# Side chains at the interface of a minibinder and YvqF

The target is the cell wall-active antibiotics response 4TMS protein YvqF from Geodermatophilaceae, possibly a single domain of it.

Target sequence: MTTSRSRSAALRRLRPWLFGWFAFQAVVAVTGWLLARRRDEGDETSTSIRRAITHSGVELRPTNPELSRLRLDLAMAGGEIDLTALPLPPHGIDLTVRAMMAGLAVRVPADWRVWWRFRGVGGIGTDGSLQRTHDEHAADLRIHAVVVFGGIGVEAG

Starting binder sequence: DEELDKAKNEVKDLAIKAGGSTGLWIQEALKGAEKVAEKDDEISKIIAFLWLKQTIQNYFLLQKAKN

Folding the sequences together gives this model.
């Protein structure tokens, strides 16, 4: 198997890196677990939701029309947020994402206006039907993102 | 260089196959890795590409595991 043979060669040259990588992942897992115990907040019926996820996935479909705040801390993790069950939020929703080696998939109703600010390595990708606003105060969803290796995808519909 | 282009195309194909918001974030992660790889440093290119692959693999494995 080409994959198996290639992995063996890479393992011999990258062996110290693999041990360091595994130790790093263990530190991330412990830190994330402790953070989640201390800071996780709310559920899909809440007005404010916070999740710290490491080496795992999160899937949120909020249902409270008064949702105002979502905060995700992702490390070596994946997330899916589906906002399509919500009516137009009266004061908008603040989504704060801090991520490392993570992907976040976001779905919003097509009639929402979305604003974002992204820092880091990666980006926020949007489909062509998404309504973007450059006025933060006019936005129905406001995204503040800091990402190291990863991305956020925002789909209308 | 050719291996990087091949793997880059594999990521693009995966993003198209995944579609939707998942495909969109994969494409943005690829853009980030390409920006880091713009350095002439071979080590930087290898690190950026390994991070990209790990990020994508972790996403799909962890989404599968939560089920």
């Amino acid at each position: 198997m080409t994959t198996s043979r290639s992995r063996s060669a890479a393992l011999r040259r990258l062996r110290p890196w693999l041990f360091g990588w595994f130790a790093f992942q263990a530190v991330v897992a412990v830190t994330g677990w402790l953070l989640a115990r201390r800071r996780d907040e709310g559920d899909e019926t809440s007005t404010s939701i916070r999740r710290a996820i490491t080496h795992s996935g999160v899937e949120l479909r909020p249902t409270n029309p008064e949702l105002s705040r979502l905060r995700l801390d992702l490390a070596m993790a994946g997330g899916e947020i589906d906002l399509t069950a919500l009516p137009l939020p009266p004061h908008g929703i603040d989504l704060t994402v801090r991520a490392m080696m993570a992907g976040l998939a976001v779905r919003v109703p097509a009639d929402w206006r979305v604003w974002w600010r992204f820092r880091g390595v990666g980006g926020i990708g949007t489909d062509g039907s998404l309504q973007r606003t450059h006025d933060e105060h006019a936005a129905d969803l406001r995204i503040h993102a800091v990402v190291v290796f990863g991305g956020i995808g925002v789909e209308a519909g | 260089d050719e291996e990087l282009d091949k793997a880059k195309n594999e990521v693009k194909d995966l993003a198209i196959k995944a579609g939707g918001s998942t495909g969109l974030w994969i494409q943005e992660a690829l853009k980030g890795a390409e920006k880091v790889a713009e350095k002439d440093d071979e080590i930087s290119k290898i690190i950026a590409f390994l991070w990209l692959k790990q990020t994508i693999q972790n996403y799909f494995l962890l989404q599968k595991a939560k089920n």

All structures and binding outcomes here are computed predictions, and none comes from an assay.

## Candidate 1

With E28→D, the modelled interface deteriorates relative to the starting binder, which remains the working design. E28, on binder helix 2, lies along the target strand at G123, I124 and G125. Aspartate keeps the charge but is one methylene shorter, and the binder can no longer be placed reliably. Reach may matter here, since glycines offer no side chain to meet a partner halfway.

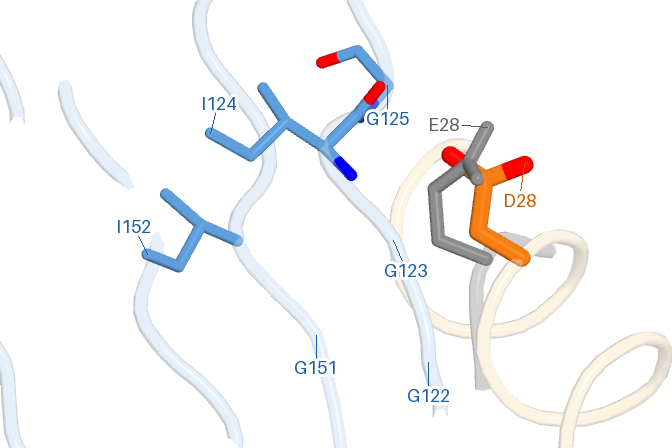
E28→D near target G123, I124 and G125, with the old side chain gray, the new one orange and target residues blue. The close-ups each come from a single predicted structure, whose polar contacts are dashed; the discussion ignores those that don't recur across predictions.

## Candidate 2

L24→E + E28→A comes out behind in the prediction and is dropped. Binder L24 covers target G125, T126 and D127, continuing the patch under E28. Without this pair, the binding mode is uncertain. Placing a carboxylate near D127 and truncating residue 28 are both plausible costs.

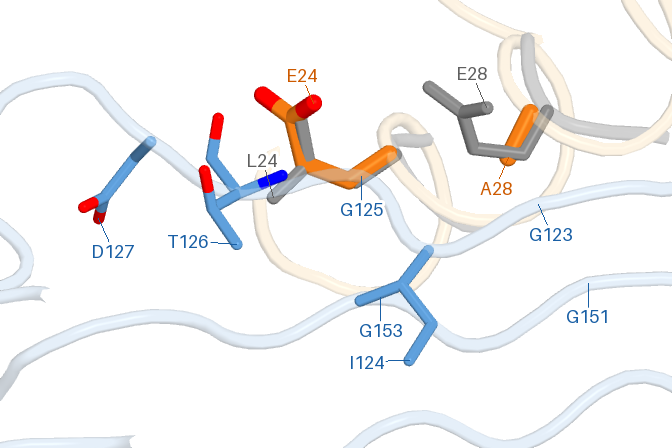
L24→E + E28→A beside the target stretch from G123 to D127.

## Candidate 3

S21→R + A33→E gives a poorer predicted binder and is discarded. On helix 2, S21 sits against target A105 and G153 and makes a backbone hydrogen bond with E155, while A33 only grazes F149. The variant has no dependable placement. Arginine may crowd the serine's site, or glutamate may be unwelcome beside an aromatic ring.

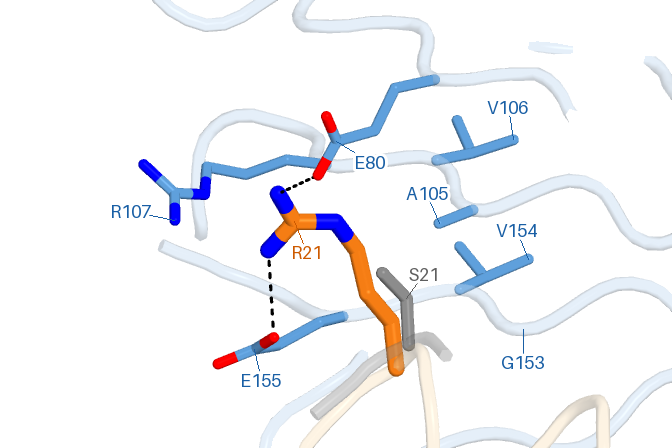
S21→R with target A105, R107, G153 and E155.

## Candidate 4

A33→Y + N58→Q leaves the prediction essentially level and is not kept. Tyrosine loses the alanine's faint contact with target F149. On binder helix 3, glutamine brushes target H55 as well as the M76 that asparagine skims. Binder K66 gains a salt bridge to target E80, without an overall benefit.

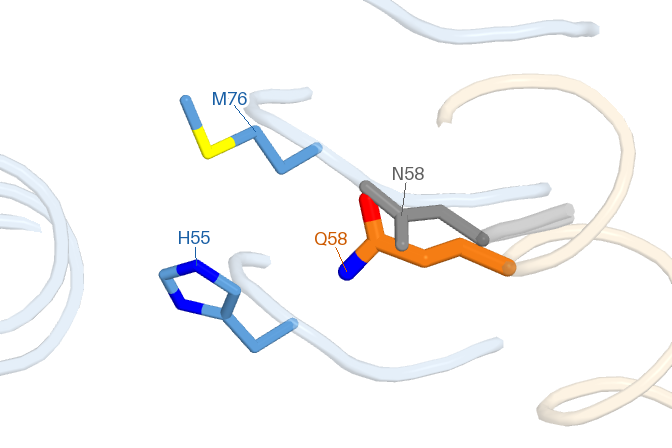
N58→Q next to target H55 and M76.

## Candidate 5

G32→T + N58→M is predicted to be harmful, so the working design stands. Binder G32, on helix 2, lightly meets target V121 and G122, and N58 is marginal at M76. No trustworthy arrangement emerges for the variant. A branched side chain may obstruct the close approach that glycine allows, though the methionine could also be responsible.

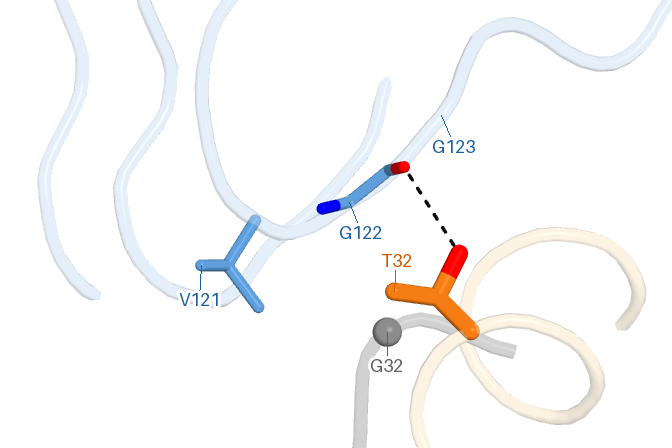
G32→T facing target V121, G122 and G123.

## Candidate 6

L24→I is predicted to be harmless, but is not adopted. Isoleucine retains the leucine's contacts with target G125, T126 and D127 and adds G153. Elsewhere, binder V36 settles against target V121, and binder A48 against F149. Either aliphatic shape seems adequate for this patch.

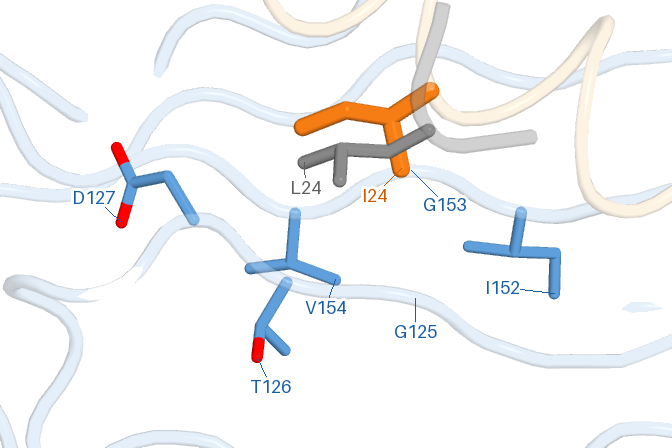
L24→I among target G125, T126, D127 and G153.

## Candidate 7

After V36→I, the modelled interface is about as good as before, and valine stays. V36, on binder helix 2, just reaches target V121, whereas the larger isoleucine rests against both V121 and F149. The hydrophobic match is sensible, but this spot appears to contribute little.

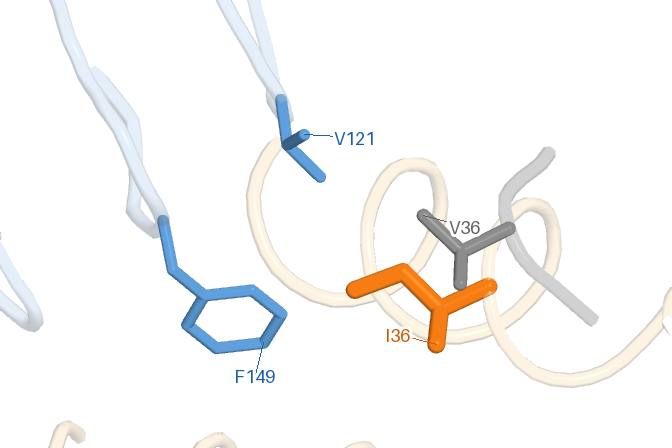
V36→I with target V121 and F149.

## Candidate 8

E28→L + A48→W comes out behind in the prediction and is set aside. Leucine replaces the glutamate along target G123 to G125, and tryptophan replaces a helix 3 alanine that skims F149. The binder's position becomes uncertain. The indole may be too bulky, but its effect cannot be separated from the leucine's.

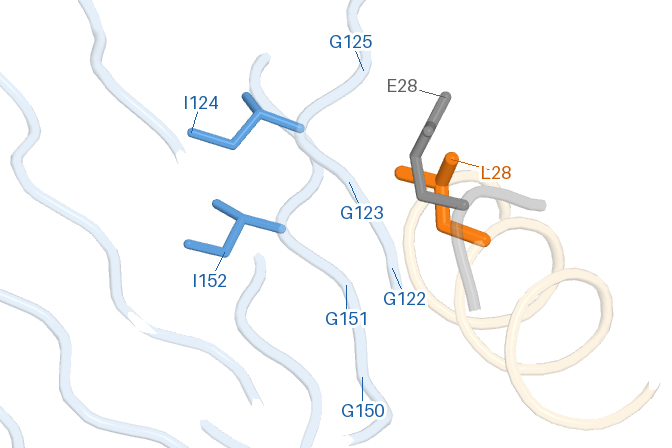
E28→L near target G123, I124, G125 and G151.

## Candidate 9

S21→P makes no appreciable difference to predicted binding and is not retained. Proline keeps target A105 and G153 and also touches V106, R107 and E155, while binder W51 picks up target W21. The backbone hydrogen bond with E155 disappears, consistent with proline lacking an amide hydrogen. Broader packing may offset that loss.

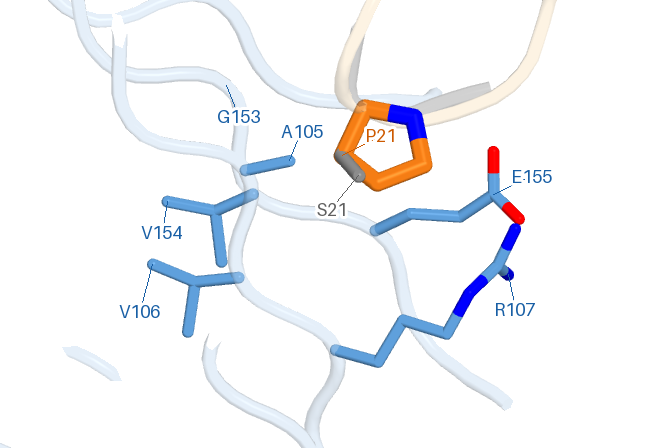
S21→P beside target A105, V106, R107, G153 and E155.

## Candidate 10

A29→S + V36→I is neutral in the prediction, and neither replacement carries forward. On helix 2, serine keeps the alanine's contact with target G150 and adds a hydrogen bond to the G151 backbone. I36 again meets V121 and F149. Since V36→I alone is also neutral, the new bond seems to add little, perhaps because it merely replaces one to water.

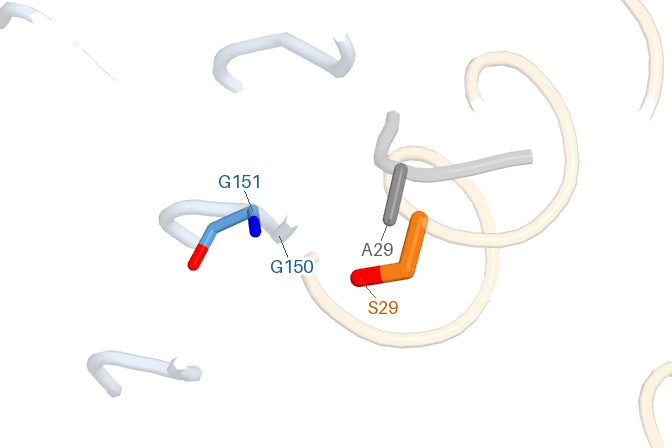
A29→S at target G150 and G151.

## Candidate 11

With T22→S + L62→R, the modelled interface deteriorates, and the pair is rejected. T22, on binder helix 2, only grazes target A105, while L62, on helix 3, nestles against H55, S56 and A77. The variant finds no convincing placement. Exchanging a packed leucine for a long, charged side chain is the likelier cause, though it is not tested alone.

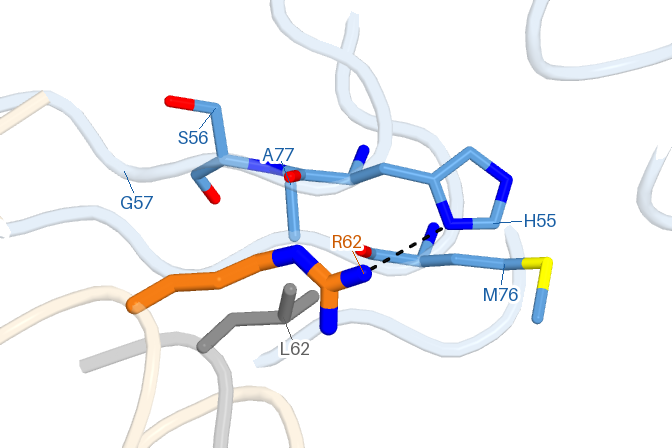
L62→R near target H55, S56 and A77.

## Candidate 12

E28→H + T55→Y yields a poorer predicted binder and goes no further. Binder E28 lines target G123 to G125, and T55, on helix 3, meets M101 and A102. With rings at both positions, the binding mode is unresolved. Either ring might prevent its helix from lying close to the target.

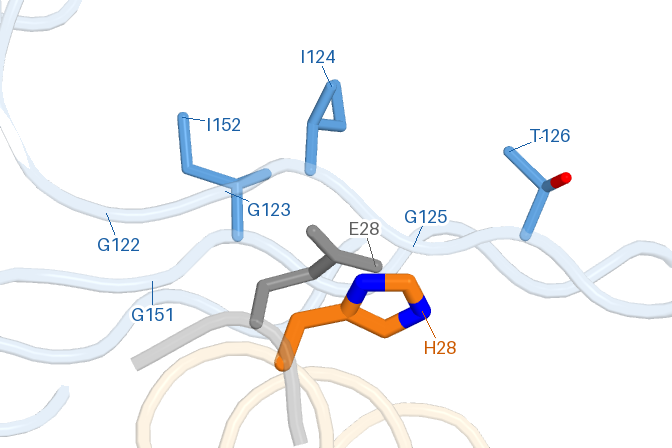
E28→H alongside target G123, I124 and G125.

## Candidate 13

With K53→L, the modelled interface improves greatly, and this becomes the working design. Neither lysine nor leucine at this helix 3 position keeps a consistent contact with the target, yet the binder shifts. Its I47 now meets target F149, and its W51 reaches V121 and G122. Binder S21 leaves G153, A29 leaves G150, and T55 leaves M101.

The effect is presumably indirect. Leucine may improve packing among the binder's helices and so alter the face they present, but the contacts do not establish a mechanism.

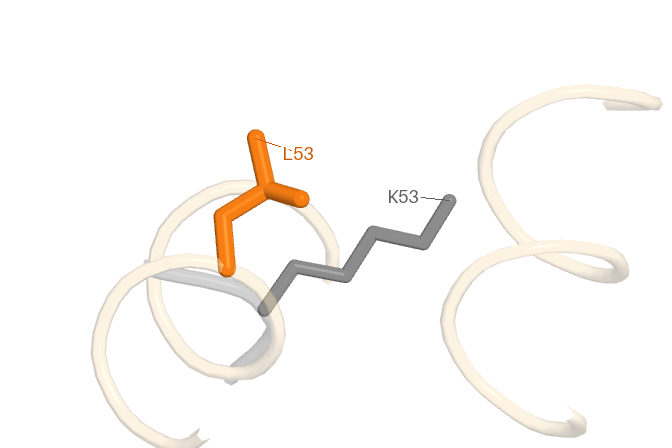
K53→L, with no target residue close enough to be drawn.

## Candidate 14

L50→Y + L62→K is predicted to be harmful and is not kept. On helix 3, L50 leans against target W21, whereas tyrosine only skims L18 and M101. In the shifted arrangement, binder L62 covers target G78, G79 and E80. Lysine preserves those contacts and adds a salt bridge to E80, while binder A65 gains V58. Losing the W21 contact, or leucine's hydrophobic surface at 62, may outweigh the new charge pair.

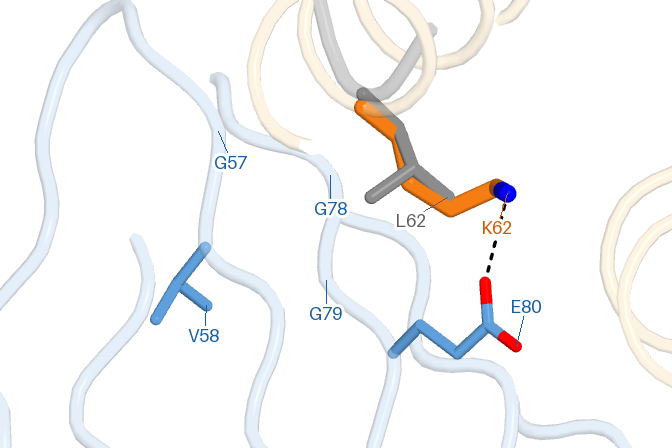
L62→K with target G78, G79 and E80.

## Candidate 15

N58→S leaves predicted binding much the same, and asparagine stays. Since the shift, binder N58 rests against target A77 and hydrogen bonds to the backbones of A77 and M101. Serine keeps both interactions with A77 but loses the bond to M101, which suggests that bond is dispensable.

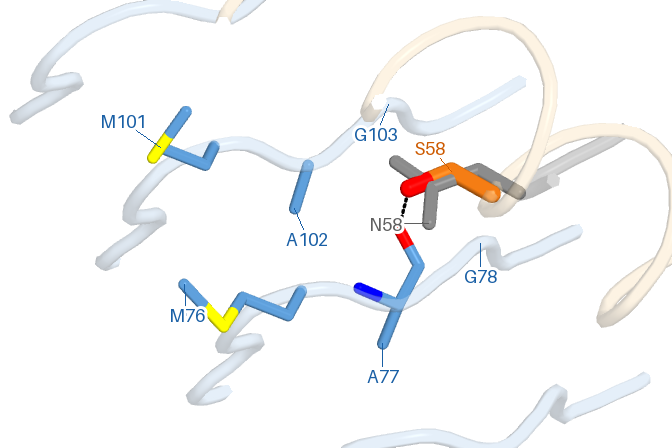
N58→S near target A77 and M101.

## Candidate 16

E28→I + I46→T comes out ahead in the prediction and becomes the working design. Isoleucine keeps target G123 and I124, gives up G125, and adds G122 and G151. Binder S21 regains G153, while L24 loses G125 and W51 loses G122. Residue 46, on helix 3, has no lasting target contact in either form. Nonpolar cover over the glycines could help, as could an indirect effect of the threonine.

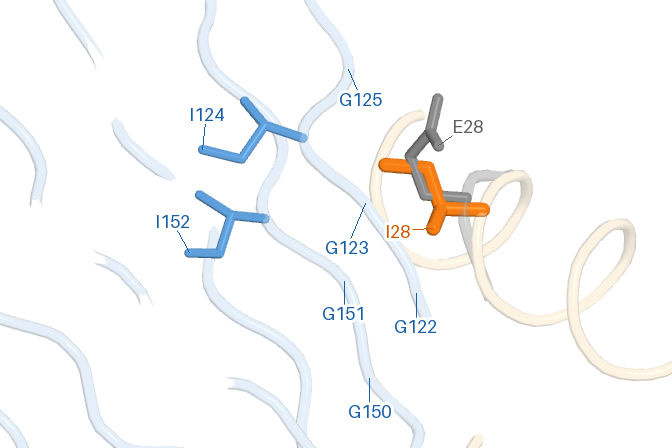
E28→I among target G122, G123, I124 and G151.

## Candidate 17

K8→I + I28→E gives a better predicted binder and takes over as the working design. Residue 8, on helix 1, makes no sustained target contact before or after. The restored glutamate again follows target G123 to G125. Binder L24 recovers G125, W51 recovers G122, and S21 releases G153.

This design differs from candidate 13 only by K8→I + I46→T. Together, those replacements therefore appear helpful, for reasons their contacts do not reveal, and isoleucine at 28 is not needed for a gain.

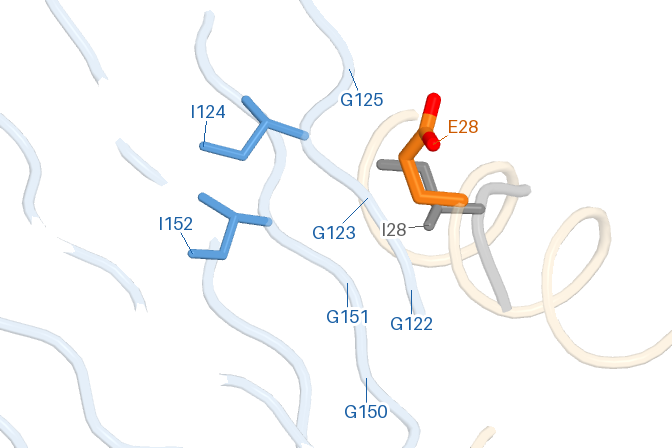
I28→E beside target G123, I124 and G125.

## Candidate 18

With E28→K + N58→L, the modelled interface deteriorates sharply, and both replacements are dropped. Lysine touches the same target G123 to G125 stretch as glutamate, with the opposite charge. Leucine meets M76, A77 and A102 but cannot make the asparagine's hydrogen bonds to the A77 and M101 backbones. Binder W51 also loses its hydrogen bond to the F149 backbone, and L62 loses E80. Leaving backbone groups without polar partners may be costly, but the charge reversal could contribute too.

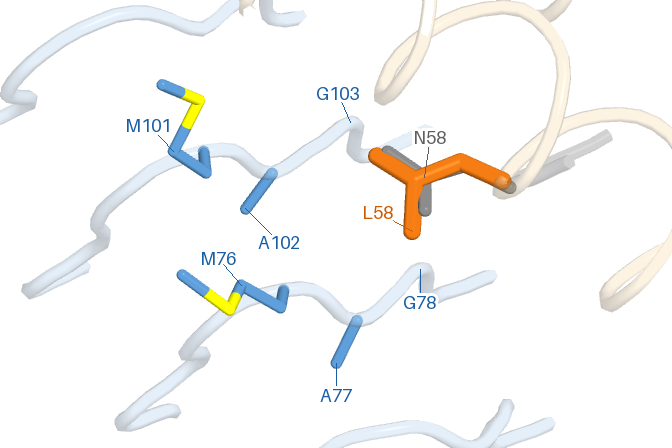
N58→L with target M76, A77, M101 and A102.

## Candidate 19

L50→F + L61→F ends roughly level in the prediction and is not adopted. In the working design, L50 only brushes target W21 and M101, while phenylalanine sits more firmly against L18 and W21. Further along helix 3, residue 61 meets target H55 and S56 in either form. Both sites seem to accept an aromatic ring without rewarding it.

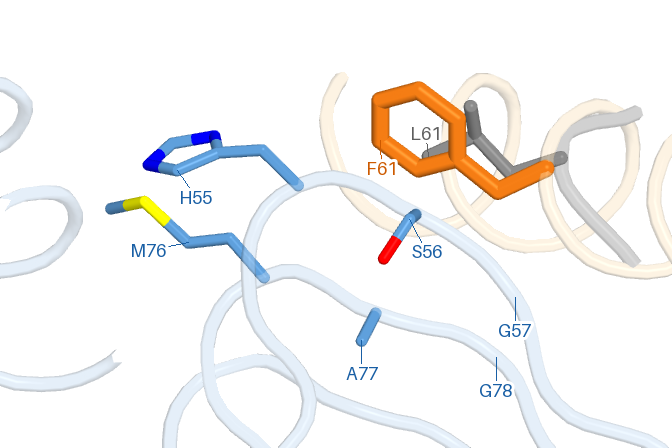
L61→F next to target H55 and S56.

## The resulting design

The best design overall is candidate 17, which carries K8→I + I46→T + K53→L. It is a far better predicted binder than the start, and its interface is modelled with confidence.

Final binder sequence: DEELDKAINEVKDLAIKAGGSTGLWIQEALKGAEKVAEKDDEISKTIAFLWLLQTIQNYFLLQKAKN

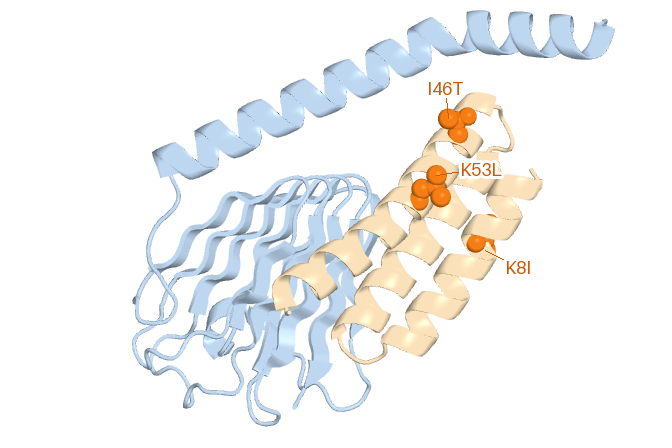
The whole final complex, with the target pale blue, the binder pale orange and side chains that differ from the start as orange spheres.

## What the predictions favor

The predictions favor two binder helices lying close against the target's glycine-rich strands and adjoining loops. On helix 2, serine or proline at 21 suits target A105 and E155, and leucine or isoleucine at 24 covers G125 to D127. W25, never varied, spans G103 to A105, G151 and I152. Glutamate at 28 fits along G123 to G125, where isoleucine is also workable.

On helix 3, I47 and W51 engage target F149, with W51 also covering V121, G122 and G150, and Q54 meets M76 and M101. These three are likewise never varied. In this arrangement, position 58 appears to suit a small polar side chain, asparagine or serine, that bonds to the A77 backbone. Leucine or phenylalanine serves at 61, and leucine at 62 covers G78 to E80. A65 sits against G57, and K66 forms a salt bridge with E80.

Aspartate at 28 is predicted to be harmful on its own. Other warnings come from paired replacements and are less certain. They include alanine, leucine, histidine or lysine at 28, charged residues at 21, 24 or 62, added bulk at 32, 48 or 55, and hydrophobic residues at 58. Extra contacts alone often bring no predicted gain, whereas all the retained replacements lie away from the target. The predictions thus favor preserving the contact face while exploring the positions that may support it, above all leucine at 53.